# Tuning a nanobody against a BrnT family toxin

The most distinctive residue at this site is a loop aspartate, which presents its negative charge just beside the valines and isoleucines of the neighbouring strands. It belongs to our target, a BrnT family toxin from Alphaproteobacteria.

Target sequence: MDLEYDEEKRQRTLRERGLNFSDATKVFDSLEIELVDDRFDYGEVRIISFGQIDDRPVAIVWTPRGTHRRRIISMRYVHEREIEARKRALD

Starting nanobody: QVQLVESGGGSVQAGGSLRLSCAASGRTSSIYLSAWFRQAPGKERENVAVIRSGDGRTYYAESVKGRFTISRDNAKNTVYLQMNSLKPEDTAVYYCAAFPKDVIVIRGDRPIGYWGQGTQVTVSS

The structures and binding outcomes here are all computational estimates, and none has been measured. Numbering runs sequentially along each chain and follows no antibody scheme. Each mutant is built on and compared with the reference, meaning the best design so far.

## 1. Y59K + D109N + P111V

The nanobody's Tyr59, in CDR2, rests on target Asp41 and Gly43. In CDR3, Asp109 hydrogen-bonds to target Met1 and His68 and pairs with target Arg70, while Pro111 also touches that histidine. Predicted binding is far weaker, and the mutant has no reliable pose. Losing an aromatic contact and a salt bridge could both matter, but the swaps cannot be separated.

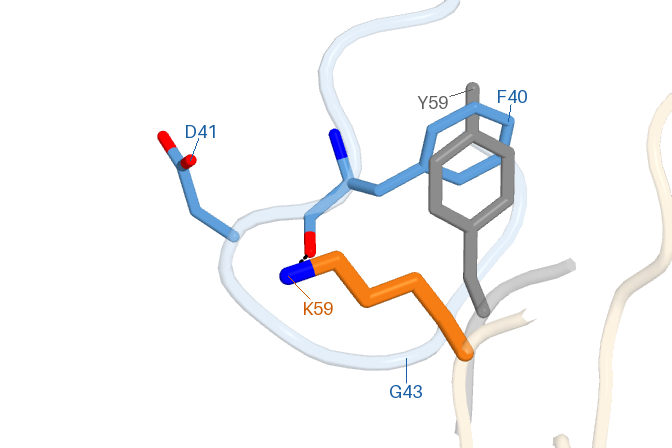
Y59K beside target Phe40, Asp41 and Gly43, with the old side chain gray, the new one orange and target residues blue. Only one of the repeated predictions is pictured each time, with dashes for its possible hydrogen bonds; only those that persist from model to model count as bonds in the text.

## 2. V50L + I112H

Val50 in CDR2 touches target Glu44 and Val45, and Ile112 in CDR3 sits among target Trp62, Pro64, Thr67, His68 and Arg70. The pair is predicted to diminish binding severely. No dependable placement emerges, though polar histidine plausibly fills isoleucine's role poorly.

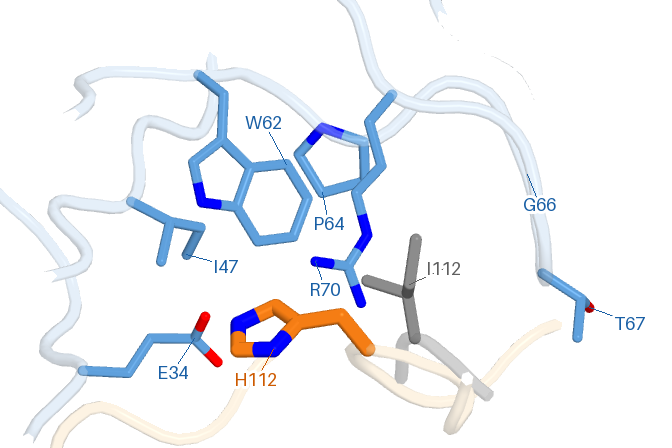
I112H with target residues including Ile47, Trp62, Pro64 and Arg70.

## 3. P100F + V105P

Both swaps are in CDR3, where Pro100 grazes target Val36 and Val105 lies against target Leu31 and Glu32. This mutant is predicted to bind more tightly and becomes the reference.

Phe100 stays peripheral, while Pro105 adds target Ile33. Lys101 replaces Arg52 as the salt-bridge partner of target Asp38, the loop aspartate, and Asn47 and Asp109 lose polar contacts. Relocating a proline may favor a better-fitting loop shape, though neither swap is tested alone.

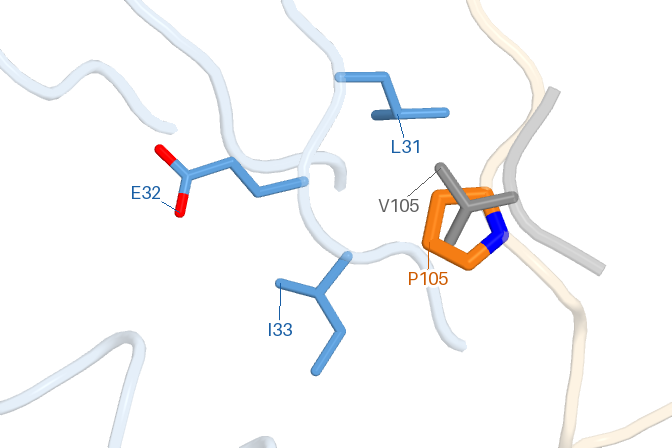
V105P next to target Leu31, Glu32 and Ile33.

## 4. L33Q + D109S + I112A

Leu33 in CDR1 contacts target Val45, Asp109 bonds to target Met1 and His68, and Ile112 leans on target Trp62, Pro64 and Arg70. The combination is predicted to destabilize the complex. Gln33 moves to target Val36, Ser109 disengages, and Ala112 keeps only target Trp62. New polar contacts elsewhere apparently fail to repay the lost packing.

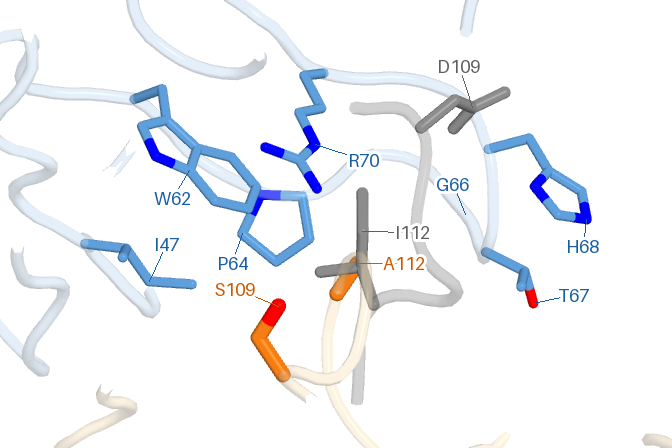
I112A and D109S near target residues including Trp62, Pro64, His68 and Arg70.

## 5. G113A

Gly113, near the end of CDR3, has no lasting contact with the toxin. With alanine there, predicted binding is far stronger, so the swap joins the reference.

Ala113 makes no steady contact either, but the pose shifts. In the nanobody's framework, Phe37 meets target Pro64, while Arg45 and Asn47 hydrogen-bond to the backbones of target Arg65 and Val45, respectively. Ile112 now lies on target Glu34, Leu35 and Ile47, and Arg107 leaves target Asp29 and Ser30 for Asp91. Alanine restricts the backbone more than glycine does, so the benefit probably comes through loop conformation.

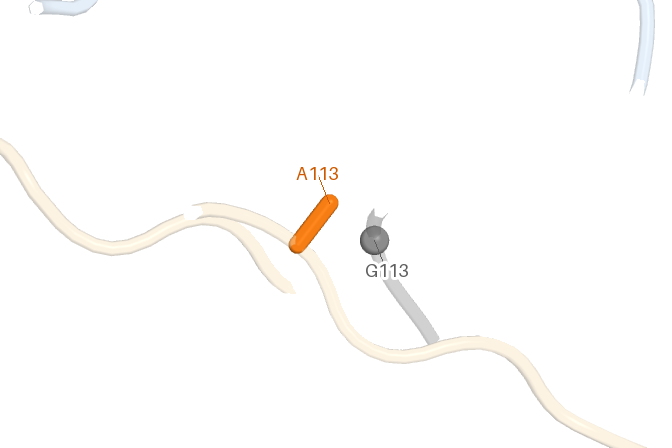
G113A, with no target residue near enough to draw.

## 6. Y32E + L33V

In CDR1, Tyr32 covers target Val36 and Asp38 and hydrogen-bonds to the aspartate, while Leu33 touches target Val45. The mutant is predicted to bind more weakly. Glu32 puts a negative charge beside target Asp38, Arg52's salt bridge there (present again in the reference) disappears, and Val33 scarcely reaches the toxin. Repulsion and looser packing are both likely.

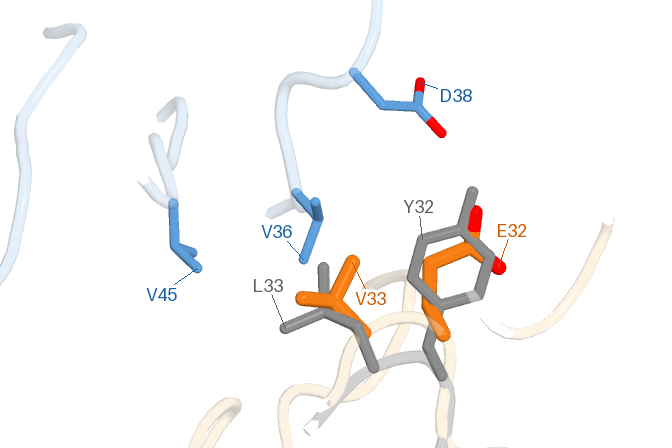
Y32E and L33V facing target Val36, Asp38 and Val45.

## 7. L33S + R107H

These swaps replace Leu33, which rests on target Val45, and CDR3's Arg107, which pairs with target Asp91. Predicted binding is weaker. Neither new residue holds a contact, probably because serine is too small and polar for the valine and histidine is shorter than arginine and mostly uncharged.

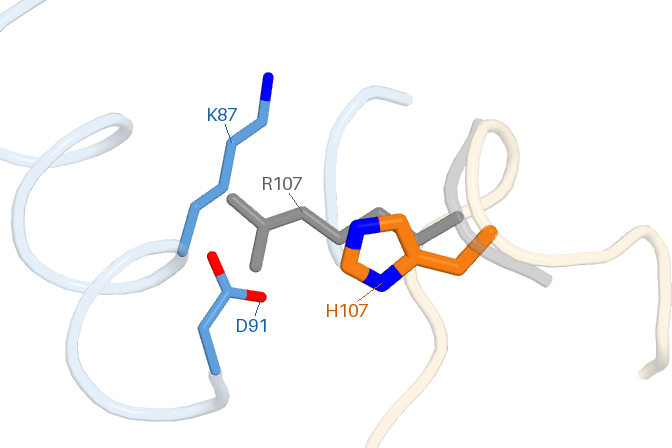
R107H near target Lys87 and Asp91.

## 8. Y32M + I112V

Tyr32 engages target Val36 and Asp38, and Ile112 spans the toxin's strand residues Glu34, Leu35 and Ile47. Although both replacements are hydrophobic, they are predicted to destabilize the complex greatly, leaving no trustworthy pose. Methionine lacks tyrosine's hydroxyl and valine is shorter than isoleucine, so either could contribute.

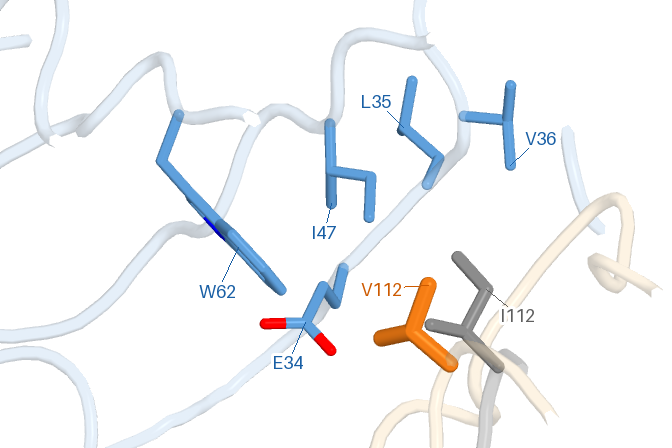
I112V among target Glu34, Leu35, Val36, Ile47 and Trp62.

## 9. V50N

Val50 sits against target Val45. Predicted binding is essentially unchanged, and the reference keeps valine. Asn50 only brushes target Gly43, Glu44 and Val45, which suggests that this hydrophobic contact contributes little.

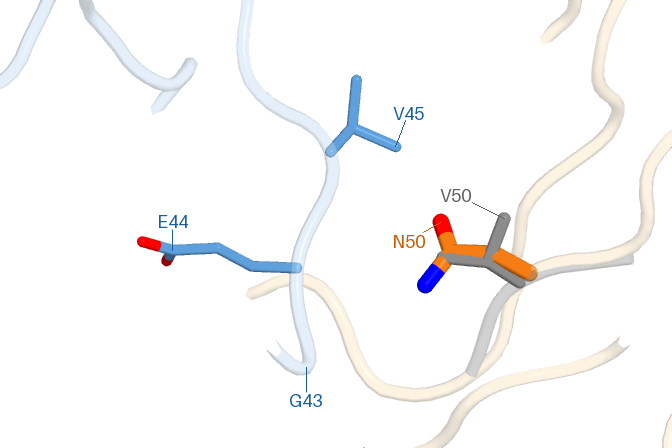
V50N beside target Gly43, Glu44 and Val45.

## 10. Y32K + L33Q

Between them, Tyr32 and Leu33 cover target Val36, Asp38 and Val45. This mutant is predicted to bind far more weakly. Lys32 finds no stable partner, Gln33 shifts to target Val36, and Arg52 trades its salt bridge for a bond to the backbone of target Asp38. A flexible positive side chain seems a poor substitute for a well-placed ring, although Gln33 may share the cost.

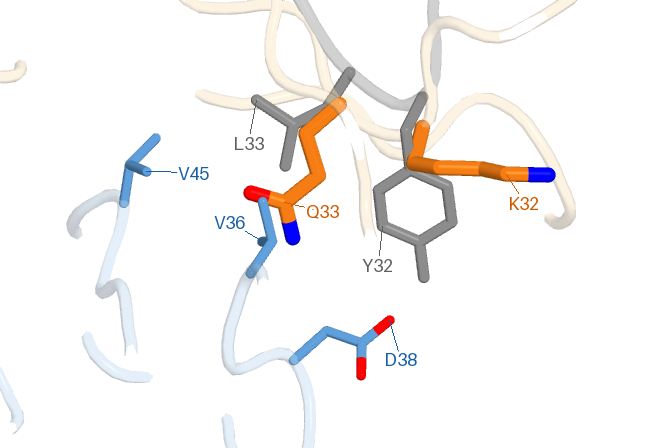
L33Q and Y32K with target Val36, Asp38 and Val45.

## 11. F100Q + D102I + I106G

In CDR3, Phe100 skims target Val36, Asp102 lies against target Leu35 and Leu90, and Ile106 has no steady partner. The trio is predicted to boost binding and is carried forward as the reference.

Ile102 keeps both leucines and adds target Ile33, Gln100 remains marginal, and Gly106 stays unengaged. Elsewhere, Leu33 gains target Val36. Exchanging a carboxylate for a hydrocarbon on a greasy patch is the likeliest explanation, though no mutant isolates it.

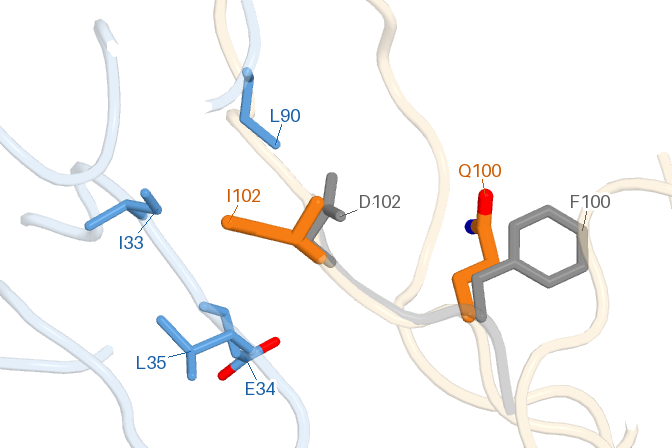
D102I and F100Q with target Ile33, Glu34, Leu35 and Leu90.

## 12. Y32Q + I104S

Tyr32 sits on target Val36 and Asp38, while Ile104 in CDR3 links the toxin's Ile33 with its helical Lys87 and Leu90. The swaps are predicted to diminish binding. Gln32 keeps tyrosine's partners, but Ser104 gives up the packing for a hydrogen bond to the backbone of target Glu32. Arg52, Lys101 and Arg107 also lose their salt bridges, so the cost may be both hydrophobic and electrostatic.

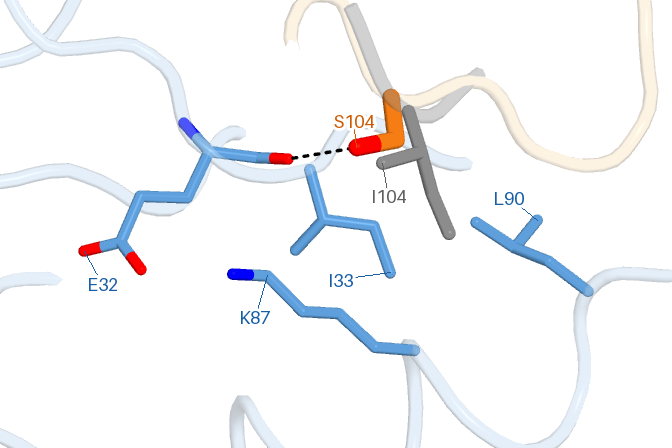
I104S near target Glu32, Ile33, Lys87 and Leu90.

## 13. F99S + I112Y

Phe99 in CDR3 covers target Val45, Ile47 and Pro64, and Ile112 contacts target Glu34, Leu35 and Ile47. Predicted binding is much weaker, with no convincing pose. Serine may leave a hollow where the ring was, and tyrosine may crowd the adjacent surface.

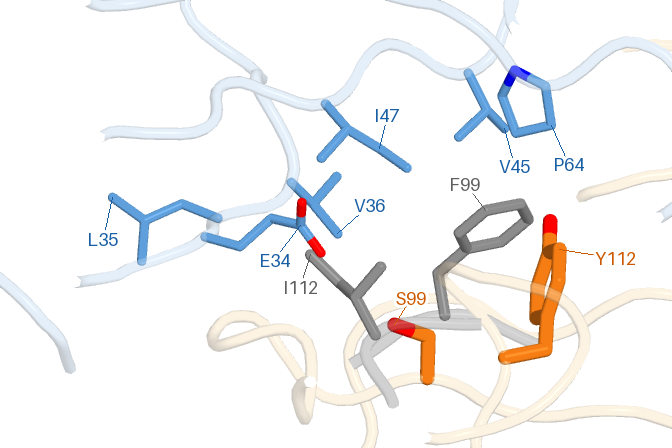
F99S and I112Y with target residues including Leu35, Val45, Ile47 and Pro64.

## 14. Y32R + R52T + I102L

Tyr32 and CDR2's Arg52 both engage target Asp38, and Ile102 touches target Ile33, Leu35 and Leu90. The result is predicted to bind more weakly. Leu102 keeps the same partners and Arg32 pairs with the aspartate, but Thr52 disengages and Lys101 loses its salt bridge. The new ion pair probably cannot replace the earlier network.

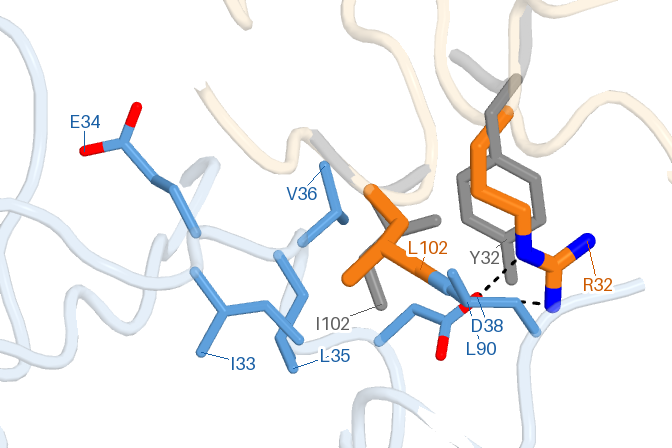
I102L and Y32R with target residues including Ile33, Leu35, Asp38 and Leu90.

## 15. Y59S + F99S + I102D

Tyr59 rests on target Asp41, Phe99 on target Val45, Ile47 and Pro64, and Ile102 on target Ile33, Leu35 and Leu90. Together the swaps are predicted to destabilize the complex severely. The pose is too uncertain to read, but stripping nonpolar surface from several patches is a plausible cause.

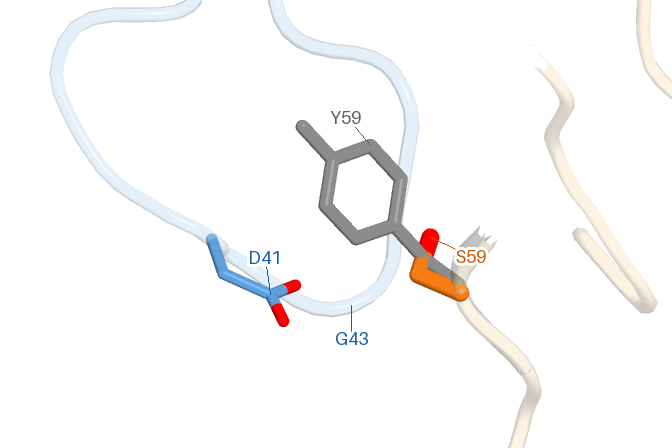
Y59S laid onto the reference's pose, beside target Asp41 and Gly43.

## 16. V103F

Val103 in CDR3 makes a main-chain hydrogen bond with target Glu34. Phenylalanine here is predicted to diminish binding. The bond survives, the ring adds packing against target Leu31 and Glu34, and Arg57 gains a salt bridge to target Asp41. These contacts do not explain the loss.

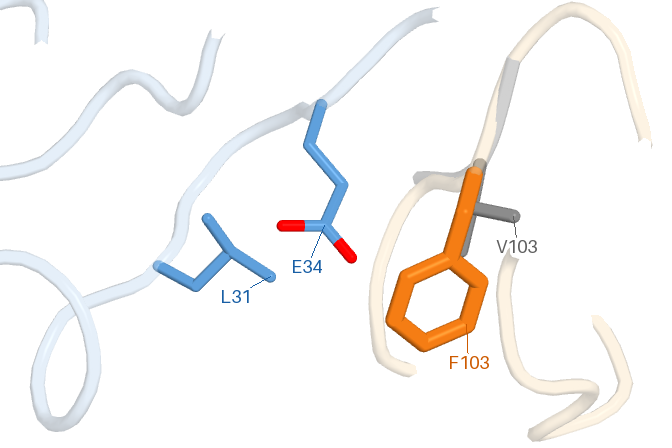
V103F beside target Leu31 and Glu34.

## 17. L33Y + Q100Y + I112A

Leu33 contacts target Val36 and Val45, Gln100 grazes the former, and Ile112 lies across target Glu34, Leu35 and Ile47. Predicted binding is far weaker. Both tyrosines keep their predecessors' contacts, whereas Ala112 hardly reaches the toxin. That makes the truncation the leading suspect, without clearing the bulkier rings.

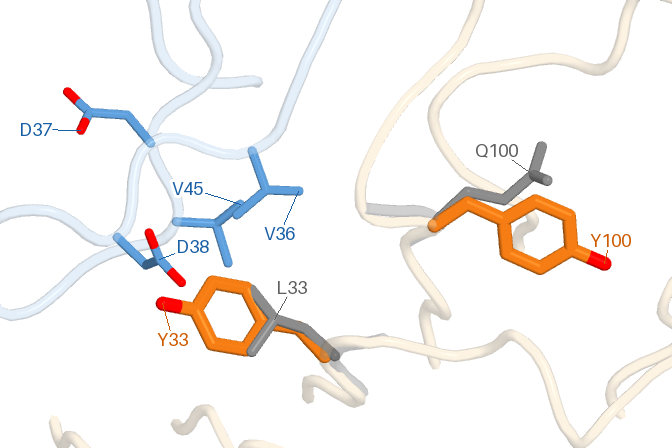
L33Y and Q100Y near target Val36, Asp37, Asp38 and Val45.

## 18. V50L + F99N + I102V

Val50 touches target Val45, Phe99 covers that valine plus target Ile47 and Pro64, and Ile102 sits on the patch around target Leu35. The mutant is predicted to bind much more weakly and cannot be placed with confidence. Replacing the aromatic ring with a small amide is the sharpest chemical change and perhaps the main cause.

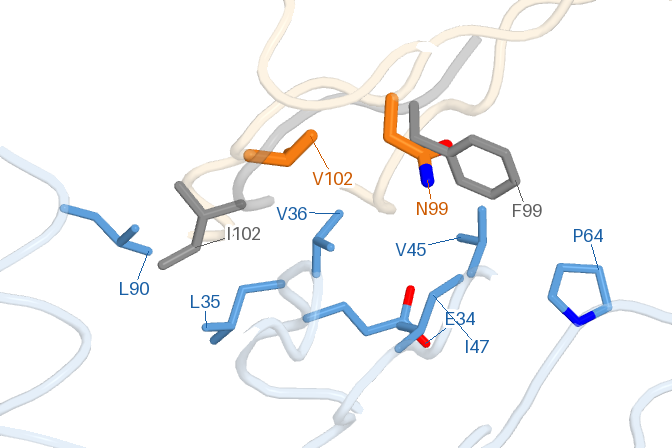
F99N and I102V with target residues including Leu35, Val45, Ile47, Pro64 and Leu90.

## What this target wants from a binder

The best design is mutant 11, which carries P100Q + D102I + V105P + I106G + G113A and is predicted to bind far more tightly than the starting nanobody.

Final sequence: QVQLVESGGGSVQAGGSLRLSCAASGRTSSIYLSAWFRQAPGKERENVAVIRSGDGRTYYAESVKGRFTISRDNAKNTVYLQMNSLKPEDTAVYYCAAFQKIVIPGRGDRPIAYWGQGTQVTVSS

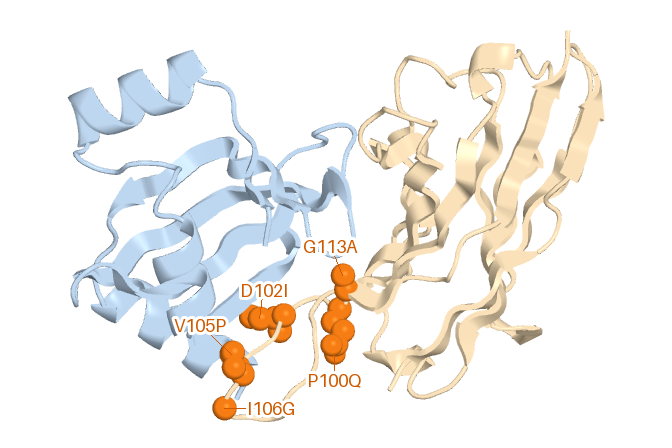
The final complex, with the target pale blue, the nanobody pale orange and side chains that differ from the start as orange spheres.

The predictions favor hydrophobic CDR3 side chains on the toxin's strands and adjoining helix. Phe99 and Ile112 flank target Ile47, and Ile102 and Ile104 cover target Ile33 and Leu90. They also favor Ala113, the only swap predicted to boost binding on its own, probably by shaping the loop.

Around target Asp38, the preferred arrangement is Tyr32's ring and hydroxyl supported by positively charged Arg52 and Lys101, with Leu33 on the nearby valines. Arg107 similarly complements target Asp91. Nanobody position 50 tolerates asparagine, and positions 100 and 106 make little direct contact.

The predictions argue against an acid beside target Asp38, smaller or polar replacements for the hydrophobic anchors, and phenylalanine at nanobody position 103. Most of these preferences come from combined swaps, so they are firmer for each patch than for any single residue.